User: An arginine sits between a leucine and a methionine in a loop of bacterial dTTP/UTP pyrophosphatase. How does this nanobody meet that site?

Target: MQKIILASKSPRRKEIFSKLHIPFKTVGSNFKEDMTLRMPPKELAKFLSKGKAQEVAKRYPQHIVIGADTFVVLDGELLGKPRTTEVAREMLRKTSNRTVEVISGITIIEPRSQKIISKAVTSKITFRKITNEEIEGYIKTSIPLDKAGGIAVQEIGAIFVENSSGDYFNNMGLPLFETAKTLKEIGVKIL

Starting nanobody: QVQLVESGGGLVQAGGSLRLSCAASGITFSTYSMGWYRQAPGKERELVAGISTSGGSTYYADSVKGRFTISRDNAKNTVYLQMNSLKPEDTAVYYCAAMSPRSYRPAYWGQGTQVTVSS

Reply: Binder Met99, Pro101 and Tyr104, in CDR3, contact that arginine, target Arg38, while CDR2 reaches target residues from Asp34 to Glu43. Numbering is sequential along each chain, and all replacements are in the binder. Every structure and binding change here is a computed prediction, not a measurement. Each variant is compared with the template, the best design so far.

User: Ser52 in CDR2 hydrogen-bonds to target Asp34 and rests against Thr36 and Leu37. What does Ser52Arg do?

Reply: The predicted effect is strongly negative, and no reliable complex emerges. Arginine could complement the aspartate's charge, but is probably too long for this space.

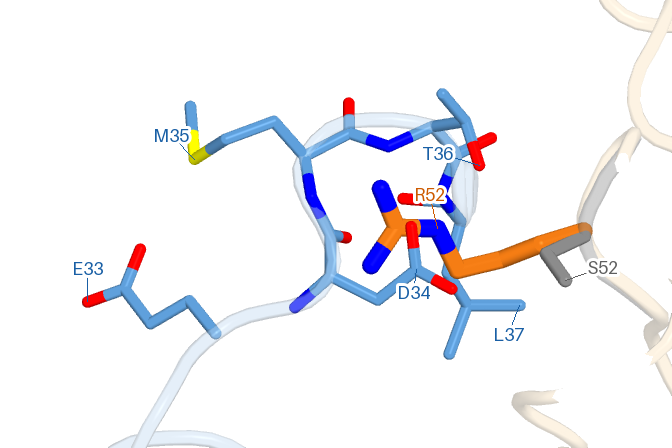
Ser52Arg is overlaid on the template's pose by target Asp34, Thr36 and Leu37, with the old side chain gray, the new orange and target residues blue. In every panel, a dashed line is a polar contact in that particular model; the discussion ignores those that don't recur across predictions.

User: In CDR2, Gly56 grazes target Asp34, while Tyr59 contacts target Met39 and hydrogen-bonds to Glu43. What about Gly56Leu with Tyr59Arg?

Reply: The calculation heavily disfavors the pair and cannot place the binder confidently. Losing either glycine's flexibility or tyrosine's ring could be responsible.

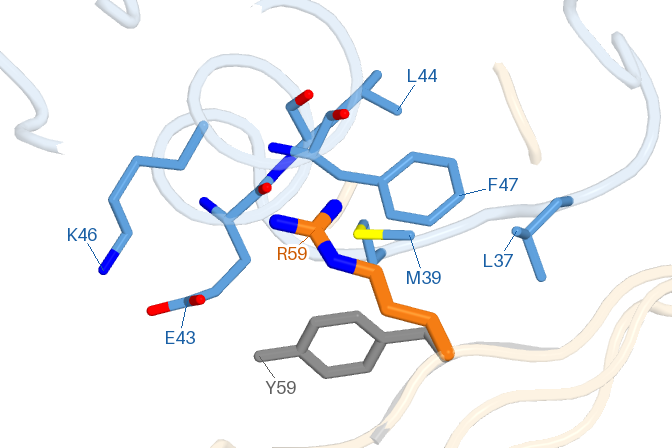
Tyr59Arg is overlaid on the template's pose near target Met39 and Glu43.

User: Tyr104 touches target Arg38, Met39, Pro41, Leu44 and Leu78, with a backbone hydrogen bond to Gly76. And Tyr104Phe?

Reply: It is predicted to bind better and becomes the template. The ring leaves target Arg38 and Met39 and gains Phe71 and Val73, keeping the backbone bond. Binder Arg102 adds a backbone bond to target Leu78. Without its hydroxyl, the ring probably settles more easily among nonpolar side chains.

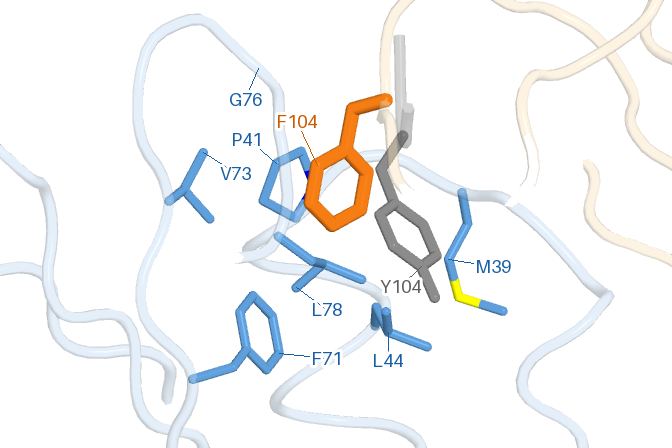
Tyr104Phe is shown among target Leu44, Phe71, Val73 and Leu78.

User: With Phe104 against target Phe71, Val73 and their neighbors, how does Phe104Trp fare?

Reply: The modelled interface deteriorates sharply. Tryptophan touches target Arg38, Pro41, Leu44 and Leu78 but misses Phe71 and Val73, and hydrogen bonds to Gly76 and Leu78 disappear. The larger ring apparently cannot take phenylalanine's place in this loop arrangement.

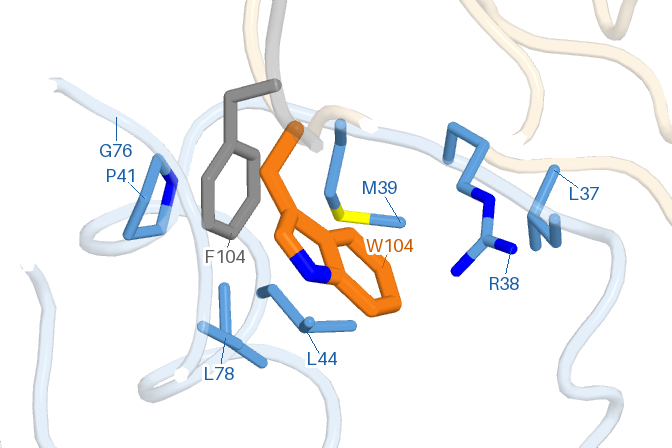
Phe104Trp appears beside target Arg38, Pro41, Leu44 and Leu78.

User: Ser33 in CDR1 hydrogen-bonds to the target backbone at Thr36, and Arg105 in CDR3 does so at Asp75. What follows from Ser33Tyr with Arg105Lys?

Reply: This variant is predicted to bind worse. Lysine keeps arginine's bond, whereas tyrosine lies along target Thr36, Leu37 and Arg38 without serine's. That loss may be the cause, though the replacements are not separated.

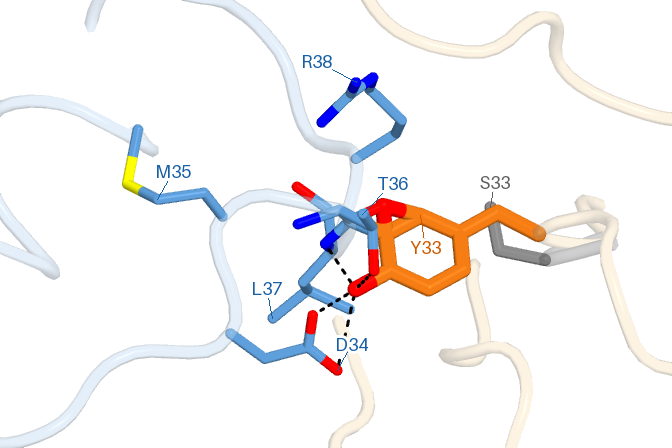
Ser33Tyr is drawn with target Thr36, Leu37 and Arg38.

User: Phe104 still occupies the nonpolar patch, and Arg105 contacts target Asp75. What about Phe104Trp with Arg105Asn?

Reply: The calculation favors it, and both replacements enter the template. Tryptophan contacts target Met35, Arg38, Pro41, Leu44 and Leu78, while asparagine only brushes the surface. Binder Ser33 gains a bond to the backbone of target Arg38. Since tryptophan alone is disfavored, a shorter neighbor may let the loop accommodate it.

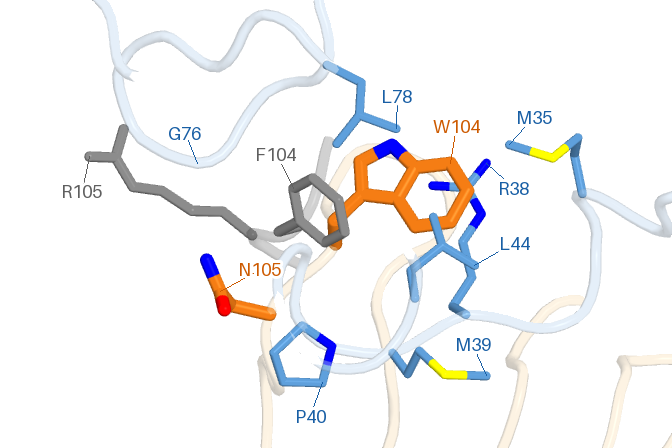
Phe104Trp and Arg105Asn appear with target Met35, Arg38, Gly76 and Leu78.

User: Trp104 now lies against target Met35, Arg38, Pro41, Leu44 and Leu78. And Trp104Asp?

Reply: Predicted binding is far worse, with no dependable pose. A small carboxylate presumably cannot cover this largely nonpolar surface, despite the nearby arginine.

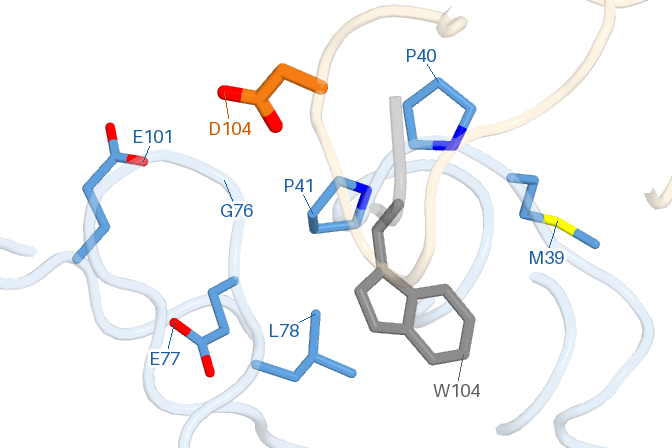
Trp104Asp is overlaid on the template's pose near target Pro41 and Leu78.

User: Met99 touches target Arg38 and Met39. What does Met99Tyr do?

Reply: The modelled interface improves, so Tyr99 joins the template. It keeps both contacts and adds target Pro40, plausibly because a broad ring lies well against proline. Binder Ser103 and Trp104 gain hydrogen bonds to target Glu77, and binder Asn105 to target Gly76, although the tryptophan leaves target Pro41.

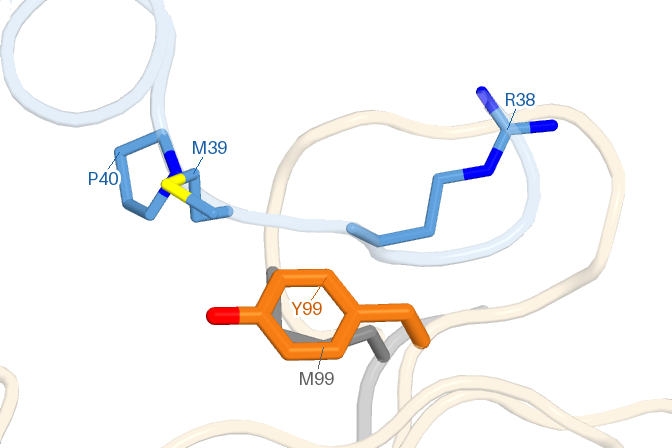
Met99Tyr is shown against target Arg38, Met39 and Pro40.

User: Ser33 bonds to the target backbone at Thr36 and Arg38. How about Ser33Ala?

Reply: It is strongly disfavored by the calculation. Alanine still touches target Arg38 but makes neither bond, and binder Tyr99 loses target Pro40. The hydroxyl seems to hold the binder against this loop.

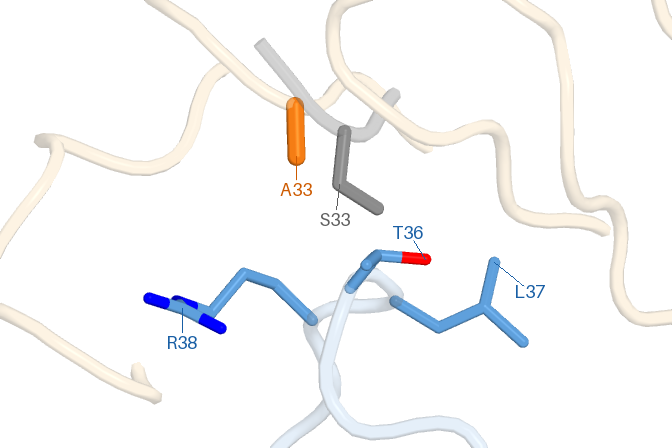
Ser33Ala appears beside target Thr36, Leu37 and Arg38.

User: Ser33 makes those bonds, and Tyr99 covers target Arg38 through Pro40. What of Ser33Tyr with Tyr99Leu?

Reply: The predicted effect is very negative, leaving no trustworthy pose. Crowding at binder position 33, loss of the ring at 99, or both may explain it.

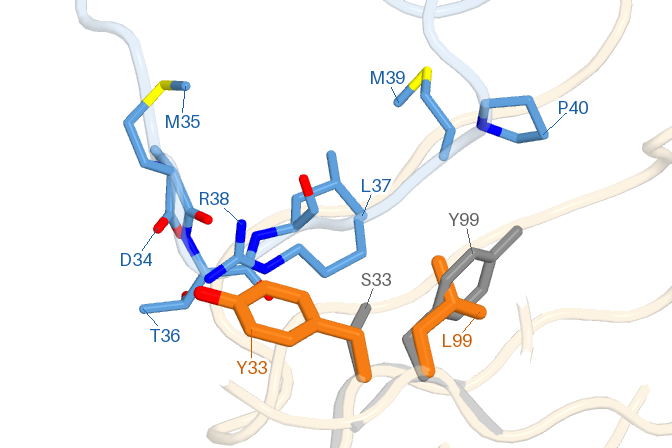
Ser33Tyr and Tyr99Leu are overlaid on the template's pose along target Asp34 through Pro40.

User: Ser33 and Trp104 both contact target Arg38. And Ser33Asn with Trp104Arg?

Reply: That variant is predicted to bind much worse, and its placement is uncertain. Arginine could repel target Arg38, and asparagine may not reproduce serine's bonding geometry.

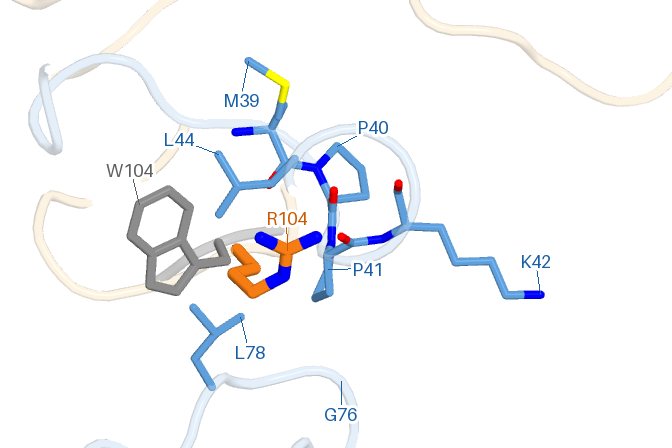
Trp104Arg is overlaid on the template's pose near target Pro41, Leu44 and Leu78.

User: Tyr99 spans target Arg38, Met39 and Pro40. How does Tyr99His compare?

Reply: The modelled interface deteriorates greatly. Histidine retains only target Arg38, while binder Ser33 and Asn105 lose their bonds to target Arg38 and Gly76, respectively. A smaller, more polar ring apparently covers too little of the loop.

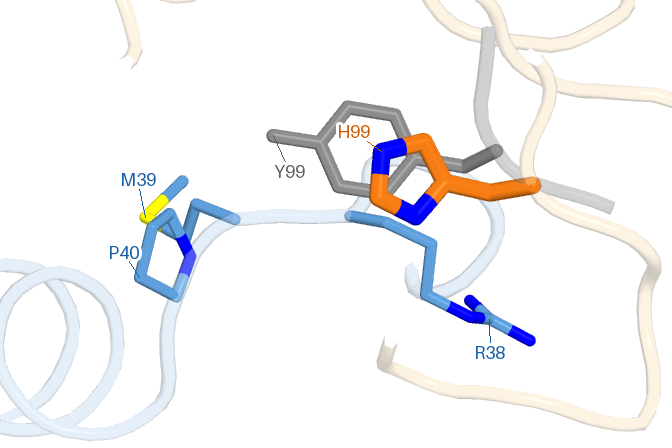
Tyr99His is drawn with target Arg38, Met39 and Pro40.

User: In this template, Trp104 touches target Met35, Arg38, Leu44 and Leu78. What does Trp104Asp do alongside Tyr99?

Reply: The predicted effect is again strongly negative, without a credible complex. Binder Tyr99 seems unable to compensate for the missing ring.

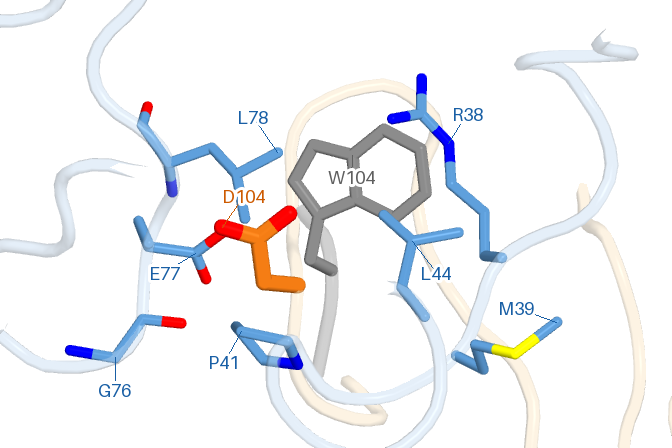
Trp104Asp is overlaid on the template's pose by target Arg38, Leu44 and Leu78.

User: Ser33 and Tyr99 both lean on target Arg38. What about Ser33Trp with Tyr99Gln?

Reply: Computed binding is far worse, and no pose is convincing. Tryptophan may overfill serine's space, while glutamine lacks tyrosine's broad face.

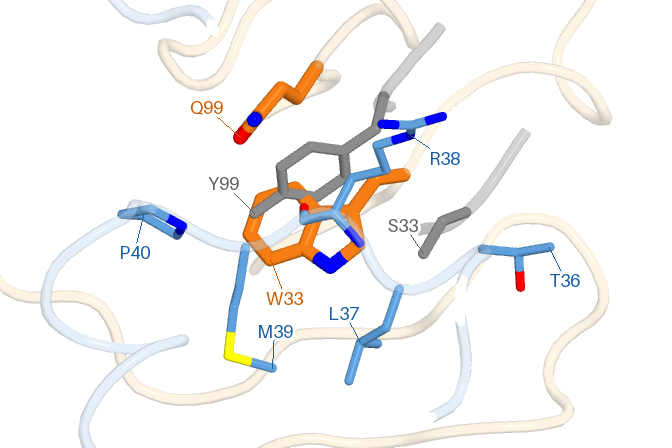
Ser33Trp and Tyr99Gln appear along target Thr36 through Pro40.

User: Tyr59 now touches target Met39 and Phe47, and Tyr99 shares that methionine. And Tyr59Asp with Tyr99Asn?

Reply: The calculation strongly disfavors them and yields no secure placement. Two small polar groups probably leave the methionine poorly covered, but their separate effects are unknown.

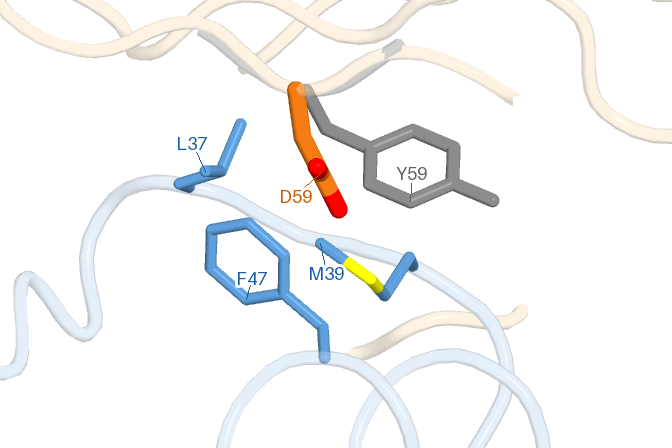
Tyr59Asp is overlaid on the template's pose near target Leu37, Met39 and Phe47.

User: Ser33 bonds to target Thr36 and Arg38, and Asn105 to target Gly76. How does Ser33Asp with Asn105Ser fare?

Reply: It is predicted to bind far worse, with no reliable contacts to inspect. Aspartate could be repelled by backbone carbonyls, and serine may be too short to reach target Gly76.

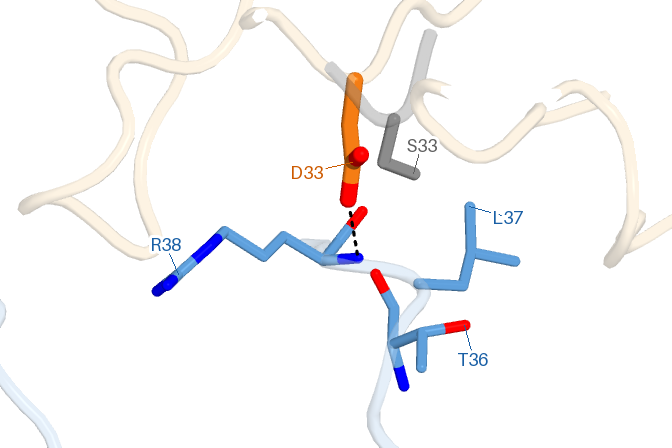
Ser33Asp is shown with target Thr36, Leu37 and Arg38.

User: In CDR2, Thr53 contacts target Thr36, while Ser57 bonds to target Asp34 and touches Leu37. What about Thr53Asn with Ser57Lys?

Reply: The modelled interface deteriorates markedly. Asparagine scarcely reaches target Thr36, lysine touches Asp34 without a hydrogen bond, and binder Ser33 loses its bond to target Thr36. Close fit may matter more here than opposite charge.

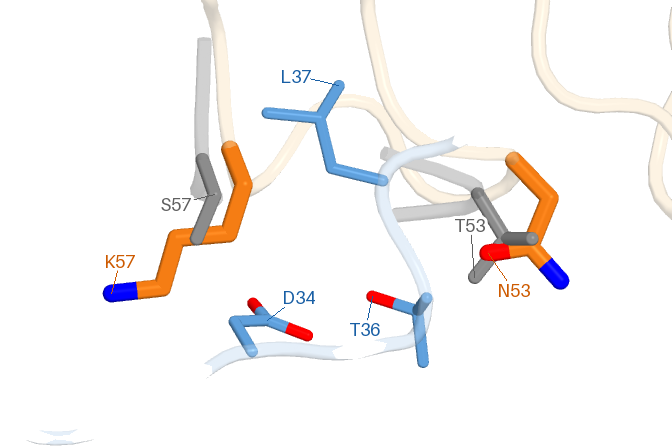
Thr53Asn and Ser57Lys appear beside target Asp34, Thr36 and Leu37.

User: Ser33 uses its hydroxyl to bond to target Thr36 and Arg38. What does Ser33Thr do?

Reply: The predicted effect is strongly negative. Threonine keeps the bond to target Thr36 and adds contact with Leu37, but loses the Arg38 bond. Binder Ser52 and Ser57 also lose contacts, suggesting that one extra methyl group disturbs the fit.

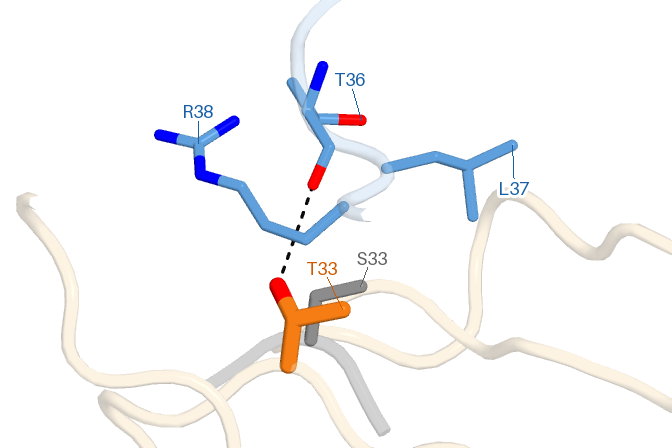
Ser33Thr is drawn against target Thr36, Leu37 and Arg38.

User: Which design comes out best?

Reply: The template carrying Met99Tyr, Tyr104Trp and Arg105Asn has a confidently modelled interface and is predicted to bind far better than the start.

Its sequence: QVQLVESGGGLVQAGGSLRLSCAASGITFSTYSMGWYRQAPGKERELVAGISTSGGSTYYADSVKGRFTISRDNAKNTVYLQMNSLKPEDTAVYYCAAYSPRSWNPAYWGQGTQVTVSS

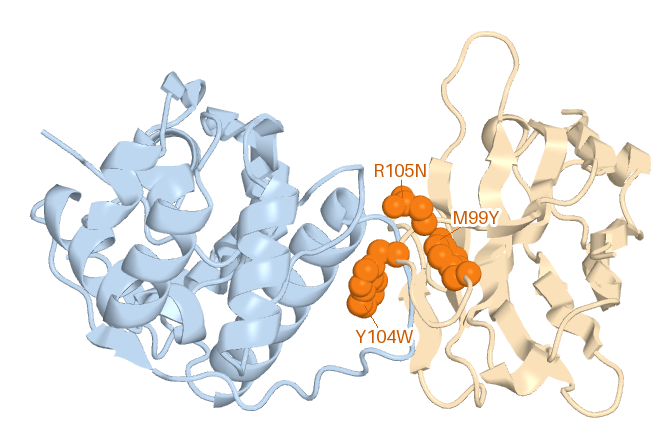
The whole final complex shows the target pale blue, the binder pale orange and side chains that differ from the start as orange spheres.

User: What does this target want from a binder?

Reply: The predictions favor broad rings and small hydrogen-bonding groups around the target's Arg38 loop. Binder Tyr99 covers target Arg38 through Pro40. Binder position 104 suits a hydrophobic aromatic against target Leu44 and Leu78: phenylalanine when binder 105 is arginine or, better, tryptophan paired with asparagine. At binder position 33, serine bonds to the target backbone, and neither alanine nor threonine substitutes for it.

In CDR2, the predictions support keeping Ser52 and, on evidence from paired replacements only, Thr53, Gly56, Ser57 and Tyr59. They disfavor extra bulk at binder position 33, long cationic side chains near target Asp34, and trading the interface's large rings for smaller polar or charged groups.